# Antibody Fv replacements against a Bacillaceae recombinase

The target was a recombinase family protein from Bacillaceae, or possibly one domain of it.

Target sequence (residues cited without a prefix): MENQEIRAAIYCRTTANNYINLYDQQQKLKKYTNKMGITQIEIFQDMVNSQSFKNRPALNQLLQLTYEKQFDVVIIDSLSRISRYVKECEKICNELYKNNVTLIVHDLICGGSLYE

Starting Fv (heavy chain H: and light chain L:, each numbered sequentially): VH: QVQLPESGPRLVKPSETLSLTCSVSGESISTESNAWTWIRQHPGKGLEWIGNIYASEKTYYSPSLKTRLTISIDTSKNQFYLRLNSATAADTAVYYCARLSLDFDKSTKRYHRDAVWGQGTTVTVSS VL: DIVMTQSPLSLPVTPGEPASISCRSSQSLSSVNGQYGLDWYLQKPGQSPQLLIYLGSNRASGVPDRFSGSGSGTYFTLKISRVEAEDVGVYYCMQSLSSPWTFGQGTKVEIK

Co-folded model of the target and the binder:
């Protein structure tokens, strides 16, 4: 029997220049990973204008790395961090599932519905 | 064992406030993943979700009741509450409180849901 | 609001035979990790509802294995492989994908 370490990616996103919101997201999700005993963590973040899905280089990099089997778990605050559009969220959730990457939606666990 | 007895007046006069208390025993109401929920059932009808509150005090309300509805939580008393203003006969129902948990299980890498319902209390709105 | 529509609304059954109840949502219920925000409850006569199936297909603790849930997208099914007398009551599906949480109309299962 071997004890496999969970390799986790944290994804955060906010509007451009909202550094406080990014910091708050990171701290909340790091606290959760510490509670879960997850020590192998890489943080991906995007700061995008209100045209939210146009340029998200960190999300795209993360998705490529999940395709390459570099992560076991992706942790996000809410699905709205991936996209405001339900169909885009569904596509990304299905891609992660297909690649055996577990998605943790923190707000779902701590006081929210899947879409606010 | 978790138990959720509902309490409050069984008869409410029209235009008055319907007020109910759910007393939680067997676990702390401070558990962050629990939706502390009110659901009602009109005579001979199906179930209607009223709203949720979480330990964070985040609330979600049924849109049809939102303007009259307040759900609140008191973690020191391990209780949560339903307040429905301006009651009418249409509010006559059995009222349930419930705890709907949603947890992520690291070992199975899946979400797990559990549910505990109170026994229900009948509230009649009548003059 | 997501409207949940159950079929049939009344289901007379003979003990020992299978039963099937469907639930259709007015819009797709997204999955996370292959789990859908769709639950099944049973309300036995004179009792509070009890959880049978959670998140599409997962049996709740203590629920006999004759109960199973399946489905995806907009269409979900609860099956009872061999109905027993204790299975009578009203069955409800509920979605918890988005607020407001909504129930189906209920399916009354009774022994004929």
């Amino acid at each position: 029997m071997e004890n496999q370490e969970i390799r986790a990616a944290i994804y955060c996103r906010t509007t451009a220049n909202n550094y406080i919101n990014l910091y708050d997201q990171q701290q909340k999700l790091k606290k959760y990973t510490n509670k879960m005993g997850i020590t192998q963590i890489e943080i991906f973040q995007d700061m995008v204008n209100s045209q939210s899905f146009k340029n998200r280089p960190a999300l795209n990099q993360l998705l490529q790395l999940t395709y390459e089997k570099q992560f076991d778990v992706v942790i996000i605050d809410s699905l709205s961090r991936i996209s405001r559009y339900v169909k885009e969220c569904e596509k990304i959730c299905n891609e992660l599932y297909k690649n055996n990457v577990t998605l943790i939606v923190h707000d779902l666990i701590c006081g929210g519905s899947l879409y606010e | 064992q978790v138990q959720l007895p509902e309490s409050g007046p069984r008869l409410v006069k029209p235009s008055e406030t319907l007020s109910l208390t759910c007393s939680v025993s067997g676990e702390s109401i401070s558990t962050e993943s629990n939706a502390w929920t009110w659901i009602r059932q009109h005579p001979g009808k199906g179930l209607e979700w009223i709203g949720n509150i979480y330990a964070s005090e985040k609330t979600y309300y049924s849109p049809s009741l939102k303007t009259r509805l307040t759900i609140s939580i008191d973690t020191s008393k391990n209780q949560f509450y339903l307040r429905l203003n301006s009651a009418t006969a249409a509010d006559t129902a059995v009222y349930y409180c419930a705890r709907l948990s949603l947890d992520f299980d690291k070992s199975t890498k899946r979400y797990h849901r559990d549910a505990v319902w109170g026994q229900g209390t009948t509230v009649t709105v009548s003059s | 609001d997501i409207v949940m529509t159950q079929s049939p609304l009344s289901l007379p059954v003979t003990p020992g035979e299978p039963a099937s109840i469907s639930c259709r949502s007015s819009q797709s219920l997204s999955s996370v990790n292959g789990q859908y925000g769709l639950d099944w409850y049973l309300q036995k006569p004179g009792q509070s509802p009890q959880l049978l199936i959670y998140l599409g297909s997962n049996r709740a603790s203590g629920v006999p294995d004759r109960f199973s849930g399946s489905g995806s997208g907009t269409y979900f099914t609860l099956k009872i492989s061999r109905v027993e007398a204790e299975d009578v009551g009203v069955y409800y599906c509920m979605q918890s994908l988005s607020s407001p949480w909504t129930f189906g109309q209920g399916t009354k299962v009774e022994i004929k």

All structures and binding effects were computed, and none was tested by experiment.

## The heavy-chain loops

Trial 1 applied H:S33N/H:L102R/L:S31G to the starting design, the first baseline. H:Ser33 in CDR-H1 had rested against Ile109, H:Leu102 in CDR-H3 had lain on Leu108, and L:Ser31 in CDR-L1 had only grazed Cys93 and Asn94. Predicted affinity was essentially unchanged, and the replacements were not kept. Both new heavy-chain residues retained the old partners, while the glycine brushed Leu114. The backbone of L:Ser99 gained a hydrogen bond to Ser113, but the bonds from H:Tyr111 to the Leu103 backbone and from L:Ser30 to Tyr115 disappeared. Arginine's aliphatic stem may have stood in for leucine, with the other changes roughly cancelling.

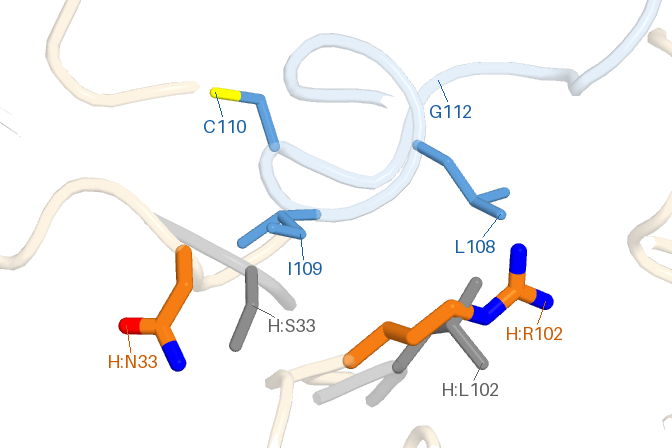
H:L102R and H:S33N beside target Leu108, Ile109 and Cys110, with old side chains in gray, new ones in orange and target residues in blue. In every panel, a dashed line is a polar contact in that particular model; the text goes by what most predictions agree on, which may be fewer bonds.

Trial 2 made the single replacement H:F104E in CDR-H3, where phenylalanine had covered Thr102 and Ile104 on a target strand. This was predicted to diminish binding severely, so the baseline stood. The variant could not be placed reliably on the target. A likely reason was the cost of stripping water from a carboxylate to set it against a largely nonpolar patch.

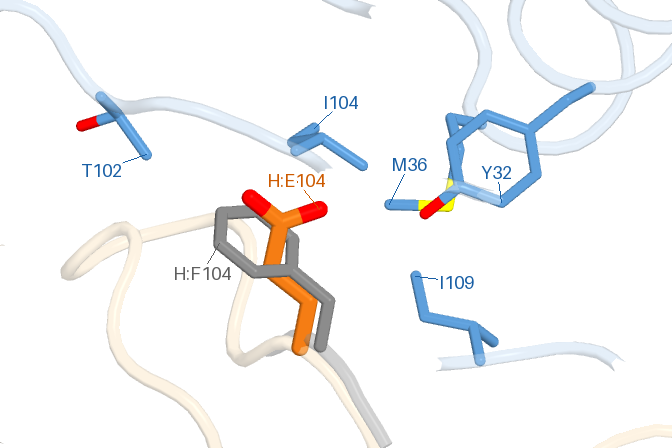
H:F104E laid onto the earlier design's pose, near target Thr102, Ile104 and Ile109.

Trial 3 tested H:K106L, further along the same loop. The lysine had leaned on Ile6 and Met36 and hydrogen-bonded to the Met36 backbone. The modelled interface improved greatly, and this design became the baseline. Leucine settled among Asn3, Ile6 and Ile38. The gain came despite losing the salt bridge from H:Glu32 to Lys35 and the hydrogen bonds from H:Tyr60 to the Gly111 backbone and from L:Ser30 to Tyr115. This isoleucine-lined site probably suited a hydrophobic side chain much better than a charged one.

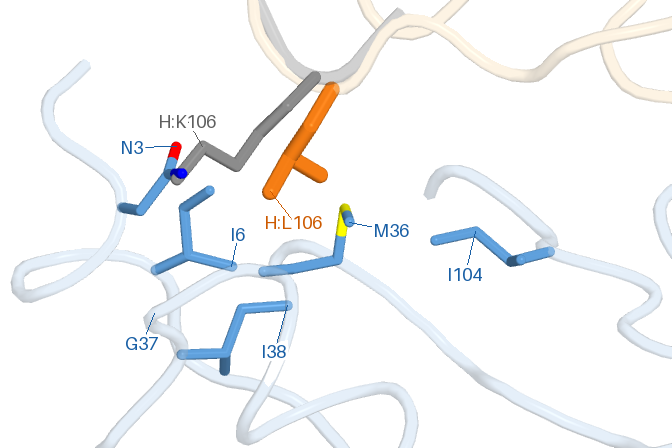
H:K106L among target Asn3, Ile6, Met36 and Ile38.

## The target strand around Leu103

Trial 4 combined H:Y111K/L:N33D/L:L97I. H:Tyr111 in CDR-H3 had hydrogen-bonded to the backbones of Leu103 and Val105 while lying against Leu108 and Ile109. L:Asn33 in CDR-L1 had contacted Thr102 and Leu103 and also bonded to the Leu103 backbone, and L:Leu97 in CDR-L3 had touched Leu108. Predicted affinity decreased sharply, and the set was discarded. No dependable binding geometry emerged. Disturbing both chains' hold on the strand was a plausible cause, although no single replacement could be blamed.

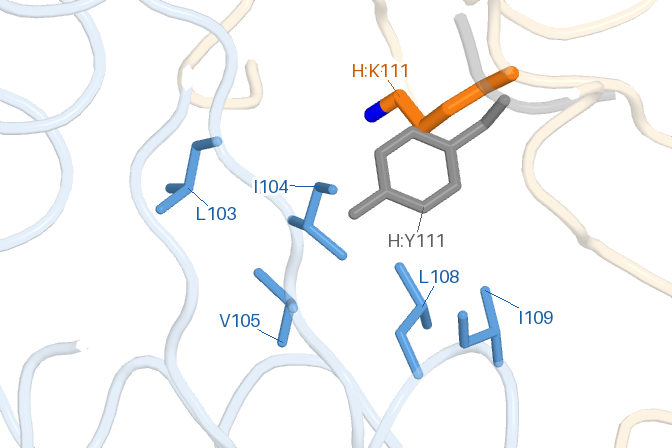
H:Y111K superimposed on the earlier design's pose, with target Leu103, Val105, Leu108 and Ile109.

Trial 5 introduced H:K58S/L:N33D/L:G34R. H:Lys58 in CDR-H2 had formed a salt bridge with Glu116, L:Asn33 had held the strand at Thr102 and Leu103, and L:Gly34 had just reached Tyr97. The combination was expected to hurt badly and was dropped. The model again left the binder's position uncertain. Removing the salt bridge may have mattered, as may the aspartate shared with trial 4: unlike asparagine, its charged side chain cannot donate a hydrogen bond to a backbone carbonyl.

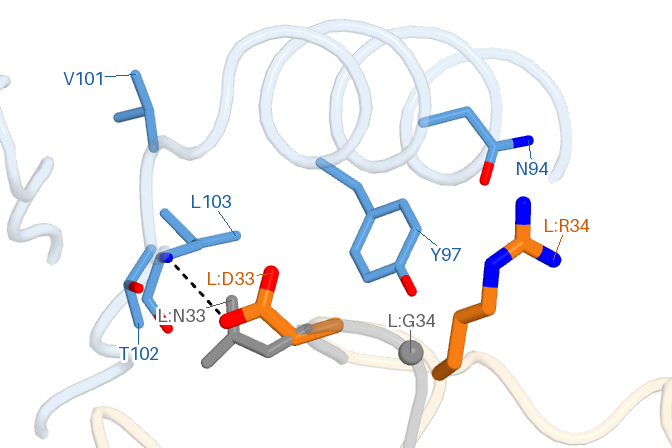
L:N33D and L:G34R near target Asn94, Tyr97, Thr102 and Leu103.

Trial 6 paired H:S33P/L:N33F. In this baseline H:Ser33 had only skimmed Ile109, whereas L:Asn33 had its bond to the Leu103 backbone. The modelled interface deteriorated drastically, and neither replacement was retained. There was no trustworthy pose from which to read contacts. Phenylalanine put a bulky ring in place of a hydrogen-bonding amide, and proline may have distorted CDR-H1, so either could have contributed.

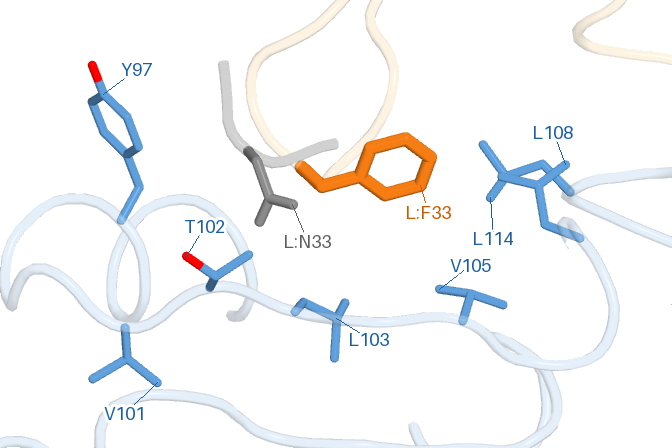
L:N33F alongside target Tyr97, Thr102, Leu103 and Leu114.

## The helices flanking the strand

Trial 7 made H:L102I/L:G34R. The leucine had sat against Leu108, and the glycine had made marginal contact with Tyr97. The pair was expected to enhance affinity and was carried into the baseline. Isoleucine stayed on Leu108, while arginine hydrogen-bonded to Asn94 and lay along Tyr97, about a helical turn away. A long side chain with a polar tip can serve both partners, which made arginine the likelier source of the gain, though the replacements were not separated. Its presence here also suggested that it had not been the main problem in trial 5.

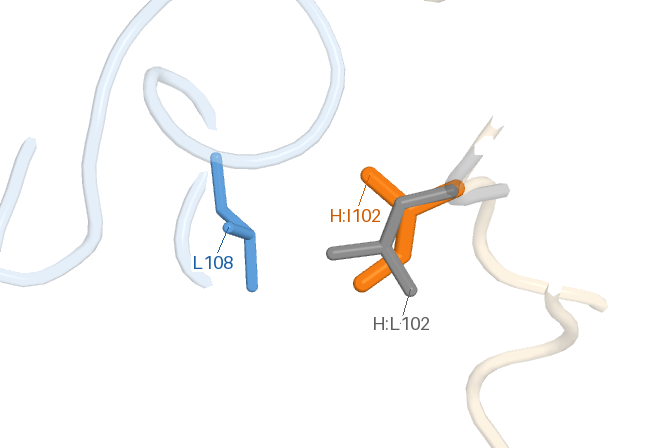
H:L102I next to target Leu108.

Trial 8 changed neighbouring residues with L:N33D/L:R34K. Asparagine had engaged Thr102 and Leu103, and arginine had spanned Asn94 and Tyr97. A steep decrease in predicted affinity followed, leaving the baseline in place. The complex could not be modelled with confidence, as with every other variant carrying L:Asp33. That pattern pointed to a carboxylate being unwelcome beside the strand, although lysine may also have been a poor substitute for arginine's flat guanidinium group.

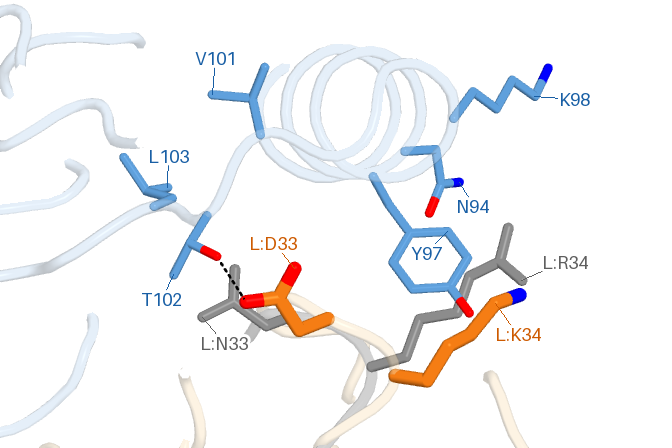
L:N33D and L:R34K with target Asn94, Tyr97, Thr102 and Leu103.

## The Ile6 patch and the C-terminal loop

Trial 9 tested H:S33Y/H:L106I/L:S30D. H:Leu106 had nestled among Asn3, Ile6, Met36 and Ile38, while H:Ser33 had lightly touched Ile109 and L:Ser30 had grazed Leu114 and Tyr115. These replacements were predicted to diminish binding strongly and were set aside. The tyrosine reached Tyr32, Lys35, Ile109 and Cys110, and CDR-H2 gained contact with Cys110 and Gly111. However, isoleucine no longer met Met36, and aspartate merely brushed Leu114. H:Tyr111 lost its bond to Leu103, H:Phe104 left Ile109, and a backbone-to-backbone bond between H:Glu32 and Gly111 vanished. The added contacts may have come at the expense of more valuable ones.

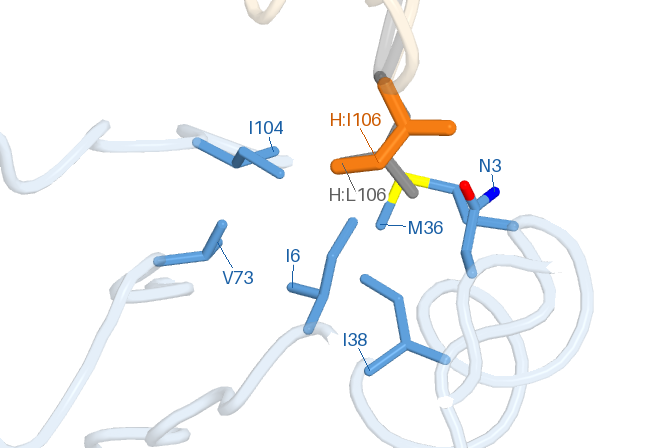
H:L106I amid target Asn3, Ile6, Met36 and Ile38.

Trial 10 combined H:Y60F/H:S107T/L:L97I. Each old residue had made only glancing contact: H:Tyr60 in CDR-H2 with Gly111, Gly112, Ser113 and Glu116, H:Ser107 in CDR-H3 with Glu2, and L:Leu97 with Leu108 and Leu114. The set was expected to reduce affinity substantially and was not adopted. Phenylalanine rested on Gly111, threonine had no lasting partner, and isoleucine met Leu114 with a backbone-to-backbone hydrogen bond. H:Tyr54 picked up Cys110 and Gly112. As in trial 9, H:Glu32 lost its Gly111 bond and H:Phe104 left Ile109, and here L:Asn33 also parted from Thr102. These mixed changes did not clearly explain so large a drop.

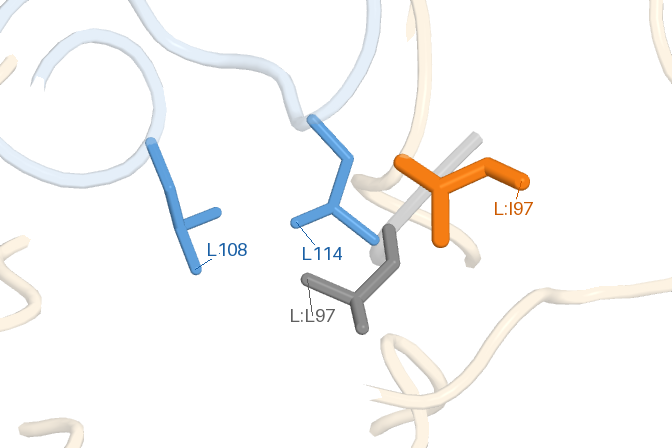
L:L97I beside target Leu108 and Leu114.

## CDR-L1 between Tyr97 and Leu103

Trial 11 introduced L:L29I/L:N33L/L:R34G. L:Leu29 had had no consistent target contact, L:Asn33 had bonded to the strand, and L:Arg34 had held Asn94 and Tyr97. The modelled interface deteriorated markedly, so the baseline was kept. The new leucine touched Leu103 without a hydrogen bond, and neither isoleucine nor glycine engaged the target steadily. H:Tyr54 gained Gly112, while H:Glu32 and H:Phe104 again let go of Gly111 and Ile109, respectively. Losing polar attachments to both strand and helix probably accounted for much of the decline.

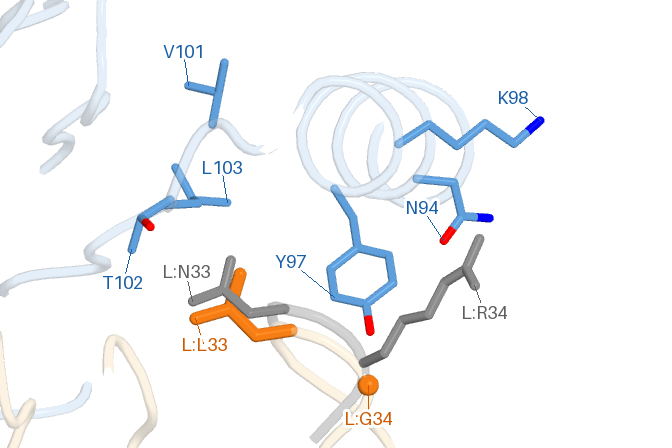
L:N33L and L:R34G near target Asn94, Tyr97, Thr102 and Leu103.

Trial 12 made L:N33Q alone, lengthening by one methylene the amide side chain that had contacted Thr102 and Leu103. Predicted affinity decreased greatly, and the variant was rejected. Glutamine preserved the Leu103 backbone bond and the Thr102 contact but no longer fitted closely against Leu103. L:Ser31 and L:Tyr36 gained hydrogen bonds to Glu90, whereas H:Glu32 lost its Gly111 bond and H:Lys109 came off Thr102. Accommodating the longer amide may have shifted the binder unfavorably in this background.

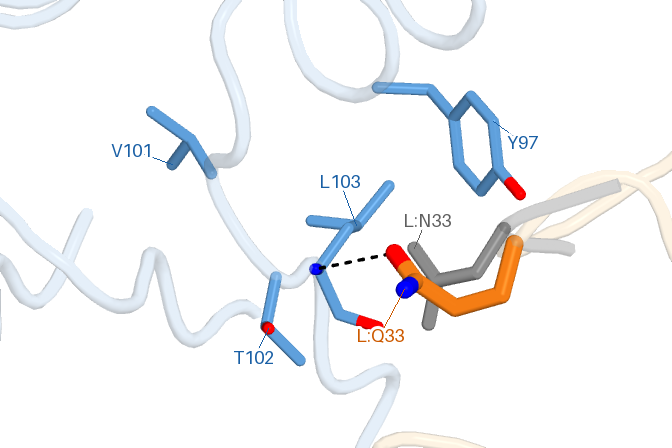
L:N33Q with target Tyr97, Val101, Thr102 and Leu103.

Trial 13 tested H:Y60H/H:F104V/L:N33Q. H:Tyr60 had skimmed the loop around Gly111, H:Phe104 had covered Thr102, Ile104 and Ile109, and L:Asn33 had bound at Thr102 and Leu103. Together the replacements were predicted to boost binding, and all three entered the baseline. Histidine hydrogen-bonded to the Gly111 backbone and lay against Gly112, valine kept only Ile104, and glutamine contacted Tyr97 and Thr102 while bonding to the Leu103 backbone. H:Glu32 regained its salt bridge with Lys35, and H:Tyr54 added contact with Cys110 and a bond to the Gly112 backbone. The heavy-chain losses seen in trial 12 recurred. Since glutamine alone had fared so poorly, one or both of the smaller heavy-chain residues may have allowed a fit that accommodated it.

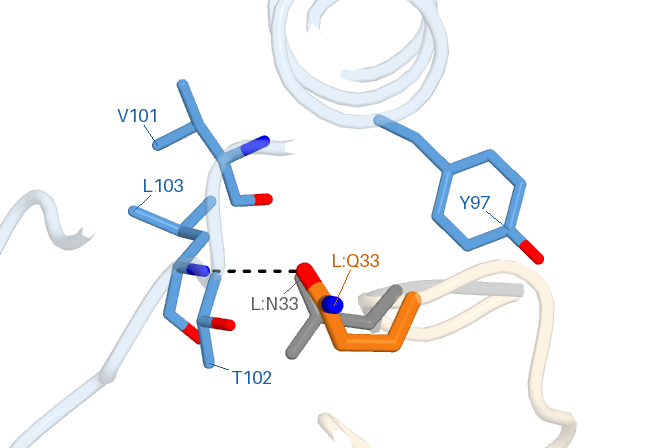
L:N33Q in trial 13, shown with target Tyr97, Val101, Thr102 and Leu103.

Trial 14 made L:R34Y, exchanging the arginine that had bonded to Asn94 and rested on Tyr97. This was expected to hurt considerably, and arginine stayed. Tyrosine found no stable partner. H:Lys58 lost its hold on Gly111 and L:Val32 left Leu103, although H:Asp103 reached Tyr32 and Ile109 and H:Lys109 met Asp72. This single replacement supported the inference that arginine's flexible reach and hydrogen-bonding tip suited the helix better than a rigid ring did.

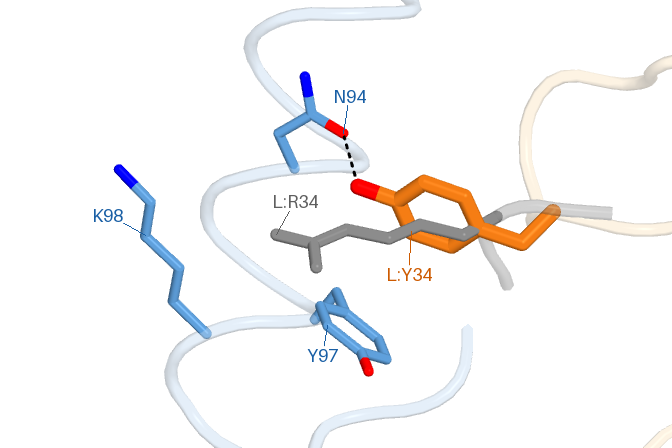
L:R34Y beside target Asn94, Tyr97 and Lys98.

## CDR-L3 and Leu114

Trial 15 used L:L97G to remove a side chain that had leaned on Leu114. Predicted affinity held about level, and the baseline was retained. Glycine made no persistent contact. H:Asp103 gained Tyr32 and Ile109 and H:Leu106 gained Asn3, while the H:Glu32 salt bridge and the contact between L:Val32 and Leu103 were lost. Either the leucine had contributed little or adjustments elsewhere made up for it.

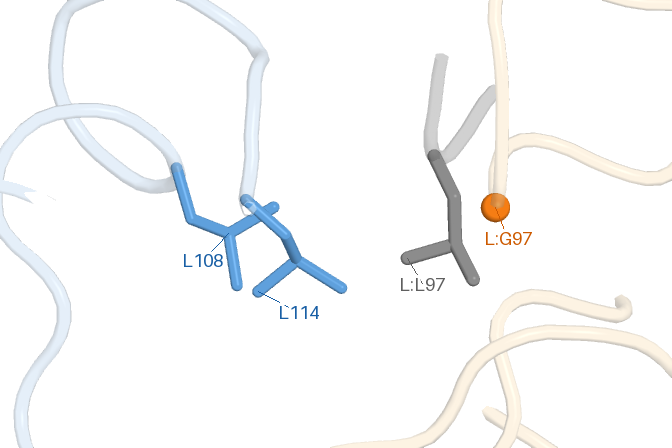
L:L97G near target Leu108 and Leu114.

## The whole interface

The best design came from trial 13 and carried H:Y60H/H:L102I/H:F104V/H:K106L/L:N33Q/L:G34R. Its interface was confidently modelled, and its predicted binding was far better than that of the starting Fv.

Final sequence: VH: QVQLPESGPRLVKPSETLSLTCSVSGESISTESNAWTWIRQHPGKGLEWIGNIYASEKTHYSPSLKTRLTISIDTSKNQFYLRLNSATAADTAVYYCARLSIDVDLSTKRYHRDAVWGQGTTVTVSS VL: DIVMTQSPLSLPVTPGEPASISCRSSQSLSSVQRQYGLDWYLQKPGQSPQLLIYLGSNRASGVPDRFSGSGSGTYFTLKISRVEAEDVGVYYCMQSLSSPWTFGQGTKVEIK

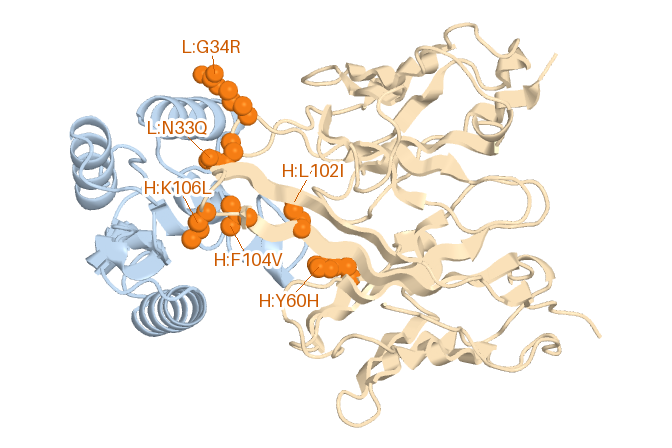
The whole final complex, with the target in pale blue, the binder in pale orange and side chains that differ from the start as orange spheres.

The predictions favored a binder that combined nonpolar CDR-H3 contacts with hydrogen bonds to the target's backbone. The clearest preference was for H:Leu106 against Ile6 and Met36. H:Ile102 on Leu108 and H:Val104 on Ile104 extended that hydrophobic surface, though neither was tested alone. H:Tyr111 and an amide at L:33 bonded to the strand around Leu103, with glutamine favored only alongside H:His60 and H:Val104. L:Arg34 held Asn94 and Tyr97, while H:Tyr54, H:Lys58 and H:His60 supplied hydrogen bonds to the backbone of Gly111 and Gly112. The side chain at L:97 appeared dispensable.

The models disfavored glutamate at H:104, lysine at H:106 and tyrosine at L:34. Aspartate and hydrophobic residues at L:33 also looked best avoided, although that evidence came only from combined replacements. Neither added contacts nor conservative chemistry ensured a predicted gain, and the favored designs kept their hold on the hydrophobic patch, the strand and the neighbouring helix together.